The target is the tail terminator from Dclasvirinae.

Target sequence: MSRAVILDALRADVELGAQMSPENIISNYSKEGRPSNLNPGAFAIIRWGDKTIDPAVDTGPRDMTVWVHYPEEVSTDFSRVDKILHRVKEVLLPLAEVMGADGQTLVCVDLFGESGDLTDPGFQTITRNVTFRVLSRMT

Starting nanobody, numbered sequentially along the chain: QVQLVESGGGLVQAGGSLRLSCAASGFTISGMYQAWYRQAPGKEREWVAAINGKNGTTKYADSVKGRFTISRDNAKNTVYLQMNSLKPEDTAVYYCYVFRINAYWGQGTQVTVSA

This is the structural model for those sequences.
């Protein structure tokens, strides 16, 4: 499944690891408070979009948004968030033809959109996101 | 039973060298993210060095770049940190970290660098 391929690529990257521990790169986080961690700093939440209501191919493209959060009490400098998101793009955009364990292949990852500077009152963070369009196929 | 055991810490004079080892048992480190962190008294734990489990690329904190080298030996299931040209500010407890699905931390090994 393309989710695992993408998550593994981000969590293995040493440049991202320098900014946040891999356990703080999280898929589909639904708790109300910040992820718990021993080191204050950045964390990332990956959210997958729904398929369109149009009956597209099962393996058609899906949107995936990466939210990078940085605690407001540590810094409100968005350049730290930008640095992390830049590296996320460098890790994900070159992925092509990566076979998943479930027999699905990640075909490609395209950049679809980027947010402006945001805050999250629930997490008490500054945040920005990047949206990718992820294409997979069955094998 | 999953376990990470650090060794190789100790007392050393400034300018000296130490080699830290982190032996893993109960799982294979090949393919996993491996890193070293350190924590000085009264400070937050800081990332020091890491190695990508898939492609073997490495990265270092600016404070240790050129002095420290992370490596691994997959046959011995062990991660190393070679620390050269040690400074008093390198004094800390050093922790081994391994991640793939879960995060695993070692117990830590003390490194003390005297002037």
């Amino acid at each position: 499944m393309s989710r695992a391929v993408i998550l593994d690529a981000l969590r293995a990257d040493v440049e991202l690891g320098a900014q946040m521990s891999p356990e703080n790169i999280i898929s589909n986080y639904s708790k109300e408070g910040r992820p718990s961690n021993l080191n204050p700093g950045a964390f990332a939440i990956i959210r997958w979009g729904d398929k369109t209501i149009d009956p597209a191919v099962d393996t058609g493209p899906r949107d995936m948004t990466v939210w990078v959060h940085y605690p407001e009490e540590v810094s409100t400098d968005f350049s730290r968030v930008d640095k992390i998101l830049h590296r996320v793009k460098e890790v994900l955009l070159p992925l092509a033809e990566v076979m998943g364990a479930d027999g699905q292949t990640l075909v490609c990852v395209d950049l679809f959109g980027e947010s402006g500077d945001l805050t999250d009152p629930g997490f008490q963070t500054i945040t920005r996101n990047v949206t990718f369009r992820v294409l997979s196929r069955m094998t | 039973q999953v376990q990470l055991v650090e060794s190789g810490g100790g007392l050393v004079q400034a300018g000296g060298s130490l080699r830290l080892s982190c032996a893993a048992s109960g799982f294979t480190i090949s393919g996993m993210y491996q890193a070293w962190y350190r924590q000085a008294p009264g400070k937050e734990r800081e990332w020091v060095a890491a190695i990508n489990g898939k492609n073997g690329t490495t990265k270092y904190a600016d404070s240790v770049k050129g002095r420290f080298t992370i490596s691994r030996d997959n046959a011995k299931n062990t991660v190393y940190l070679q620390m050269n040209s040690l400074k008093p500010e390198d004094t800390a407890v050093y922790y081994c970290y391994v991640f793939r699905i879960n995060a695993y931390w070692g117990q830590g090994t003390q490194v003390t660098v005297s002037a």

All structures here are computed models, so every effect on binding is a prediction, not a measurement.

The mutant N52Y/R100Q ranks far worse than the starting nanobody, which remains the template. In the template, Asn52 of CDR2 rests against the target's Ala12 and hydrogen-bonds to its backbone, while Arg100 of CDR3 has no stable contact. The mutant cannot be placed on the target with confidence. A bulky tyrosine may not fit where the small amide sits, but the two substitutions come together, so neither can be blamed alone.

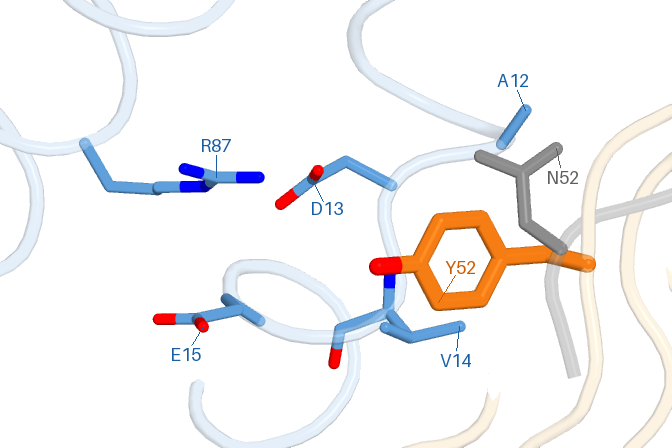
N52Y overlaid on the template's pose near target Ala12, Asp13, Val14, Glu15 and Arg87, with the old side chain gray, the new one orange and target residues blue. Dashes in these pictures mark polar contacts in a single prediction; the text counts only contacts that most of the models share.

I101E, in CDR3, gives a large predicted gain and becomes the template. Neither isoleucine nor glutamate holds a lasting contact with the target, so the contacts do not explain the result. One possibility is that a charged side chain suits this part of the loop better than a hydrophobic one.

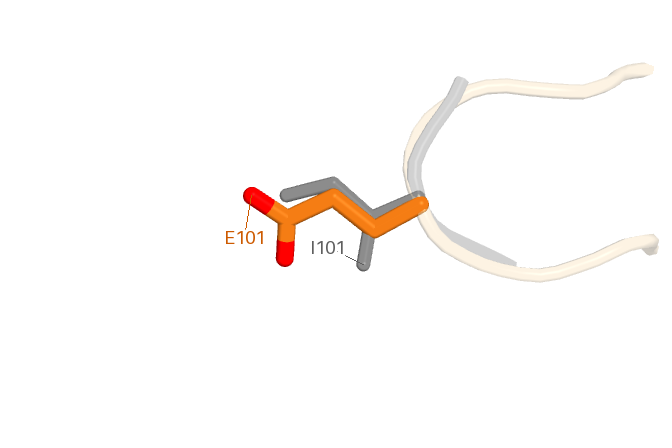
I101E, with no target residue near enough to be drawn.

N52I scores far below the template and is dropped. Asn52's hydrogen bond and packing at the target's Ala12 give way to a model with no reliable binding mode. Isoleucine is similar to asparagine in size, but it is branched and nonpolar, and its side chain cannot hydrogen-bond to a backbone. That suggests the site needs the amide's chemistry as well as its fit.

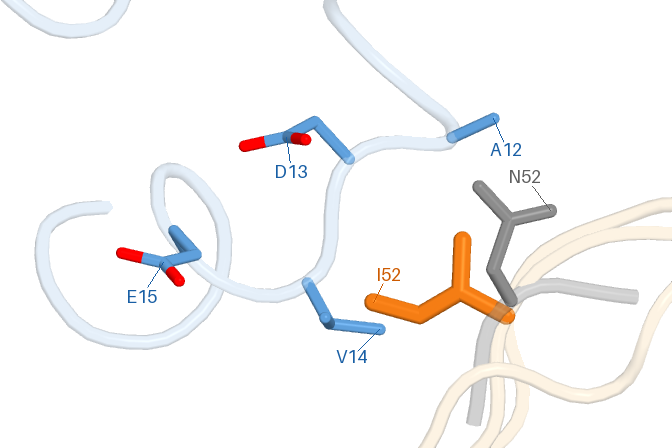
N52I overlaid on the template's pose beside target Ala12, Asp13, Val14 and Glu15.

With F99T, the predicted loss is large, and the template keeps its phenylalanine. The ring of Phe99, in CDR3, lies against the target's Arg11, Pro22 and Glu23, bridging a helix and a loop. Aromatic faces pair well with proline rings and with the aliphatic stems of long charged side chains. Threonine is probably too short to span this surface, and the mutant's placement becomes uncertain.

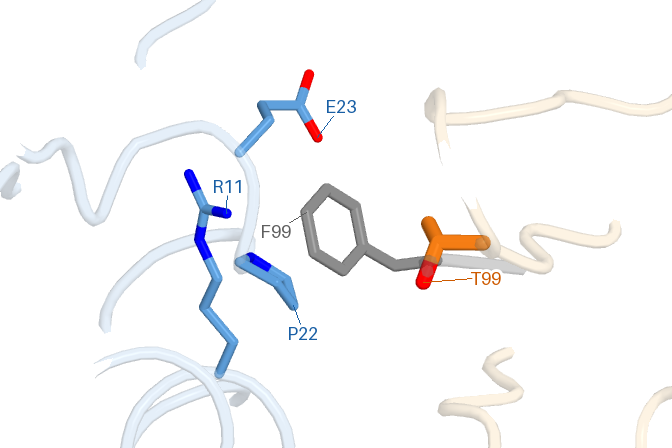
F99T overlaid on the template's pose near target Arg11, Pro22 and Glu23.

Y97F underperforms by a wide margin in silico and is set aside. Tyr97 of CDR3 leans on the target's Pro22 and forms a hydrogen bond with Glu23. In the mutant the nanobody shifts: Phe97 meets the target's Leu135 instead, and the binder's Ala103 loses its contact with Glu23. Since the substitution removes only a hydroxyl, that group's bond to the glutamate appears to help hold the nanobody in position.

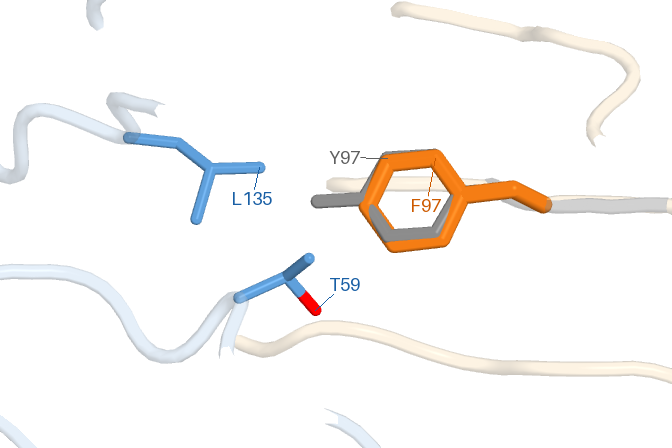
Y97F with target Thr59 and Leu135, the template overlaid on the mutant's pose.

The double mutant I51L/Y97M ranks worse, so the template stands. Ile51 of CDR2 only grazes the target's Val14, and Leu51 keeps no consistent contact. Met97 gives up tyrosine's interactions with the target's Pro22 and Glu23 and just brushes Leu135, with the nanobody docked differently. This fits a need for the tyrosine hydroxyl, although the contribution of I51L cannot be separated out.

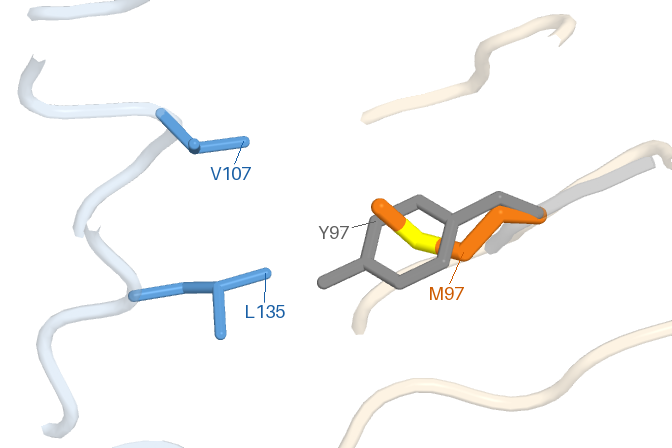
Y97M with target Val107 and Leu135, the template overlaid on the mutant's pose.

T57F, in CDR2, brings a predicted loss and is not kept. Threonine and phenylalanine both make only glancing contact with the target's Val14, so the contacts offer no clear cause. The larger ring finds no extra packing and may simply leave more hydrophobic surface exposed.

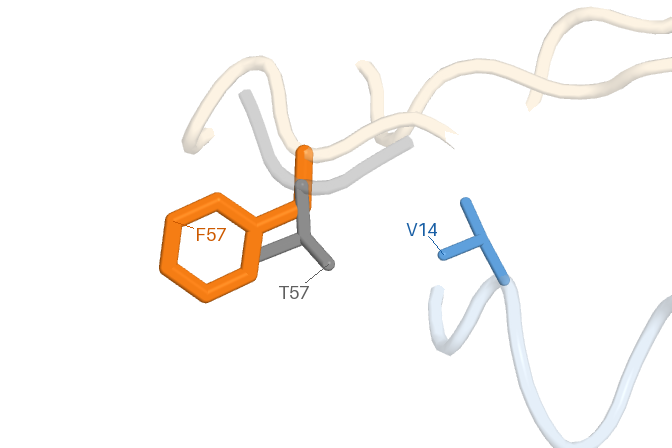
T57F next to target Val14.

E101V scores below the template, and Glu101 stays. Valine, like glutamate, has no persistent contact with the target. Both branched hydrophobic residues seen at this CDR3 position rank behind glutamate, which hints at a preference for polarity or negative charge. Any such effect would probably be indirect, perhaps acting through the loop's conformation or the nanobody's overall charge.

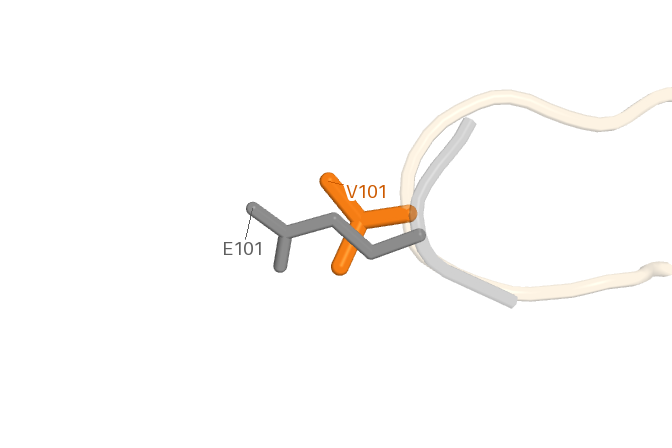
E101V, with no target residue within drawing range.

K54Y outperforms the template in silico and is carried forward alongside I101E. Lys54 of CDR2 scarcely reaches the target's Asp8, whereas Tyr54 settles against Ala12. Alanine's small side chain leaves an accessible patch of helix that a flat ring can cover. The gain plausibly comes from trading a flexible, loosely engaged lysine for this packing, right beside the site held by the binder's Asn52.

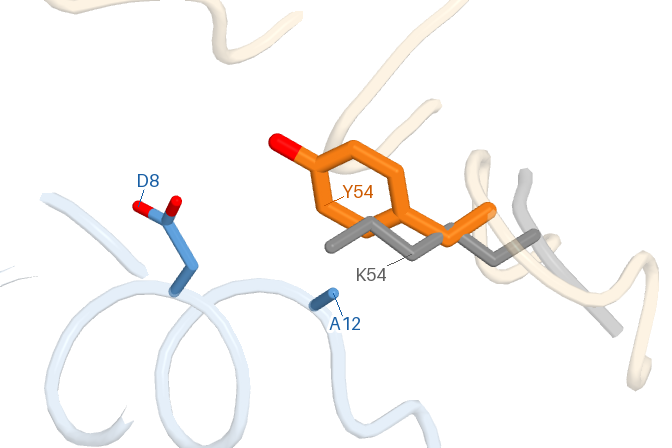
K54Y with target Asp8 and Ala12.

N52G ranks far worse and is discarded. Glycine retains only faint contact with the target's Ala12 and Val14, and the hydrogen bond to the Ala12 backbone disappears. Elsewhere, the binder's Tyr37 gains a hydrogen bond to the target's Ser21, while Tyr97 stops packing against that serine. Larger, similarly sized and smaller replacements for Asn52 have now all fallen short, so crowding alone is an unlikely explanation. The amide's bond to the backbone is the more likely requirement.

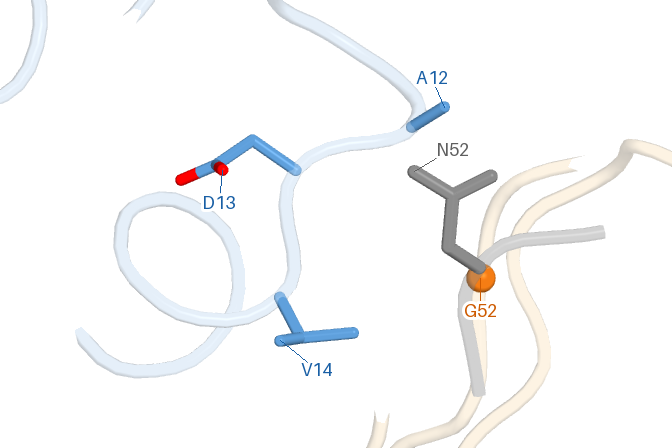
N52G near target Ala12, Asp13 and Val14.

S30A/K59G yields a predicted gain, and both substitutions enter the template. Position 30, in CDR1, has no regular contact with the target as either serine or alanine. Lys59 of CDR2 lies along the target's Val14, Glu15 and Ala18 and forms a salt bridge with Glu15, whereas Gly59 merely skims Val14. The mutant thus ranks better while giving up interactions, which the contacts cannot account for. Exposed salt bridges often contribute little once desolvation and lost side-chain freedom are paid for, but neither substitution is tested alone, so the credit belongs to the pair.

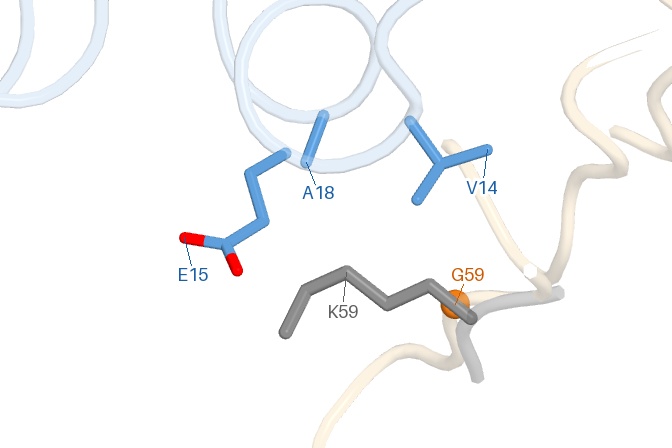
K59G with target Val14, Glu15 and Ala18.

For A50S, the outcome is a large predicted loss, leaving the template unchanged. The methyl group of Ala50, in CDR2, sits against the target's Val14, and serine barely maintains that contact. A hydroxyl beside a nonpolar side chain would have to shed water without finding a new partner, which may explain why so small a change costs so much.

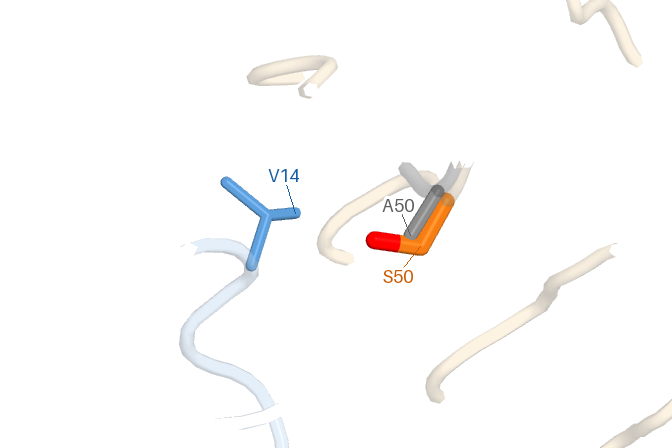
A50S beside target Val14.

Y33D/I51L scores far below the template and is not retained. Tyr33 of CDR1 nestles among the target's Ala12, Val14, Gly17 and Pro22, while the binder's Ile51 is only marginally in touch with Val14. The mutant has no dependable docked arrangement. Putting a short, charged aspartate on this largely nonpolar patch is the likelier cause, though I51L could also contribute.

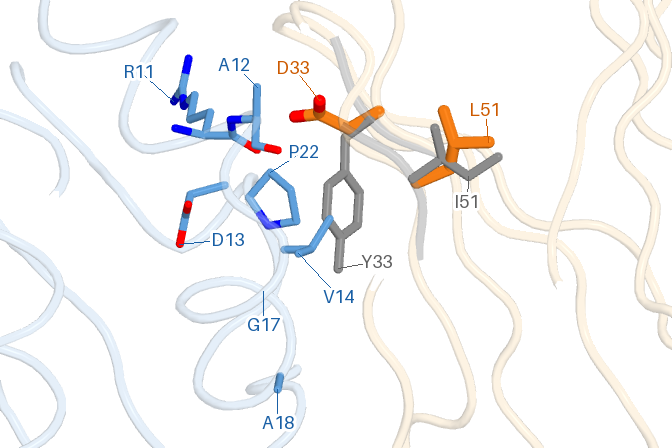
Y33D/I51L overlaid on the template's pose, with target Arg11, Ala12, Asp13, Val14, Gly17, Ala18 and Pro22.

Y33R also underperforms heavily in silico, and the template is kept. The model no longer settles on a convincing complex, and this time the loss traces to position 33 alone. Arginine has length and a planar tip, but it is flexible and charged. It is presumably a poor stand-in for a rigid ring against the target's Ala12, Val14, Gly17 and Pro22.

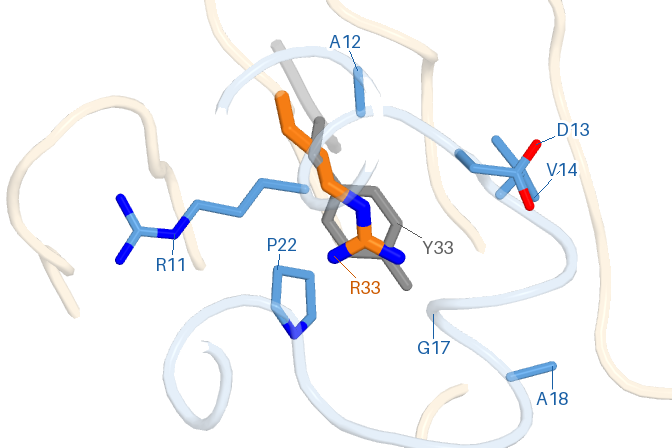
Y33R with target Arg11, Ala12, Asp13, Val14, Gly17, Ala18 and Pro22.

Y33V ranks far worse as well, so Tyr33 stays. Again the nanobody's position on the target is unresolved. Valine is nonpolar, so unwanted charge cannot be the whole story at this position. Its short, branched side chain probably cannot cover the surface that tyrosine spans from the target's Ala12 to Pro22.

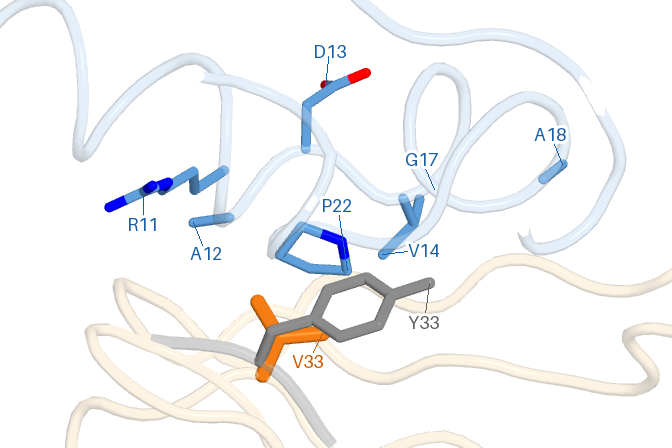
Y33V overlaid on the template's pose, with target Arg11, Ala12, Asp13, Val14, Gly17, Ala18 and Pro22.

Y33G/Y54G produces a large predicted loss and is not adopted. It removes both the Tyr33 ring and that of Tyr54, which in this template rests on the target's Asp8 and Ala12. No trustworthy binding mode remains. Glycine offers no side chain for packing and may also loosen the loops. Because single replacements of Tyr33 already cause large losses, this mutant says little about Tyr54 itself.

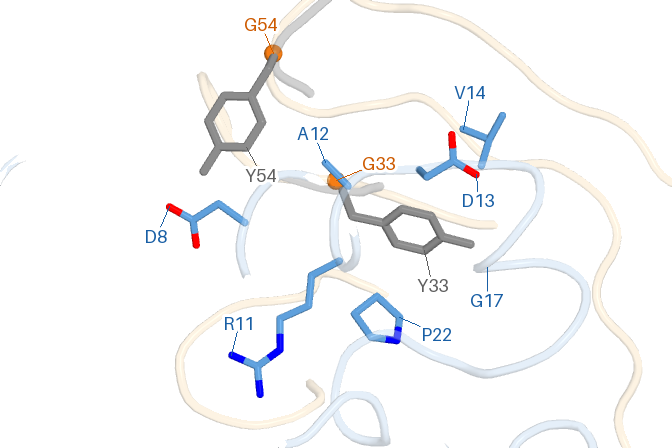
Y33G/Y54G overlaid on the template's pose, with target Asp8, Arg11, Ala12, Asp13, Val14, Gly17 and Pro22.

The best design overall is S30A/K54Y/K59G/I101E, which ranks far better than the starting nanobody and has a confidently modeled interface.

Its sequence is: QVQLVESGGGLVQAGGSLRLSCAASGFTIAGMYQAWYRQAPGKEREWVAAINGYNGTTGYADSVKGRFTISRDNAKNTVYLQMNSLKPEDTAVYYCYVFRENAYWGQGTQVTVSA

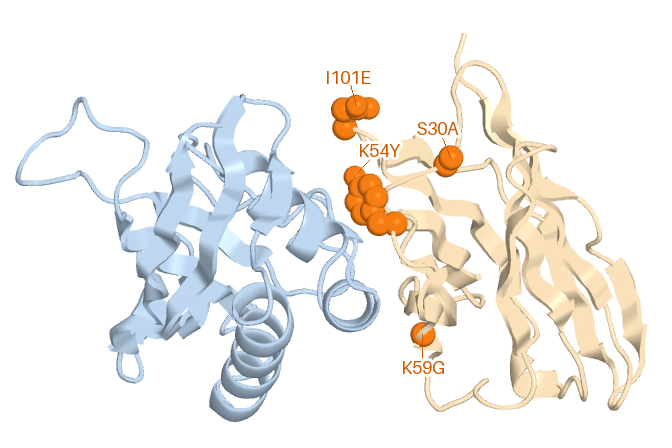
The whole final complex, with the target pale blue, the nanobody pale orange and the side chains that differ from the start as orange spheres.

Against this target, the predictions favor a binder that covers the helical surface from Asp8 to Ala18 and the loop at Pro22 and Glu23 with aromatic rings, secured by well-placed hydrogen bonds. The binder's Tyr33 lies across Ala12, Val14, Gly17 and Pro22, its Phe99 joins Arg11 to the loop, and its Tyr54 extends the packing over Asp8 and Ala12. The favored polar anchors are the binder's Asn52, bonded to the target's Ala12 backbone, and Tyr97, bonded to the target's Glu23. The binder's position 50 does best with a small nonpolar side chain facing Val14. Framework Trp47 on the target's Gly17 and Ala18, and CDR3 Ala103 on its Glu23, complete the modeled interface, though neither is varied.

The predictions also favor glutamate at binder position 101 and the Ala30/Gly59 pair, for reasons the contacts do not reveal, and the salt bridge to the target's Glu15 appears dispensable. They argue against small or charged residues at binder position 33, shrinking Phe99, replacing the Asn52 amide or removing the Tyr97 hydroxyl. A hydroxyl at 50, a phenyl ring at 57 and branched hydrophobic residues at 101 are likewise predicted to be unfavorable.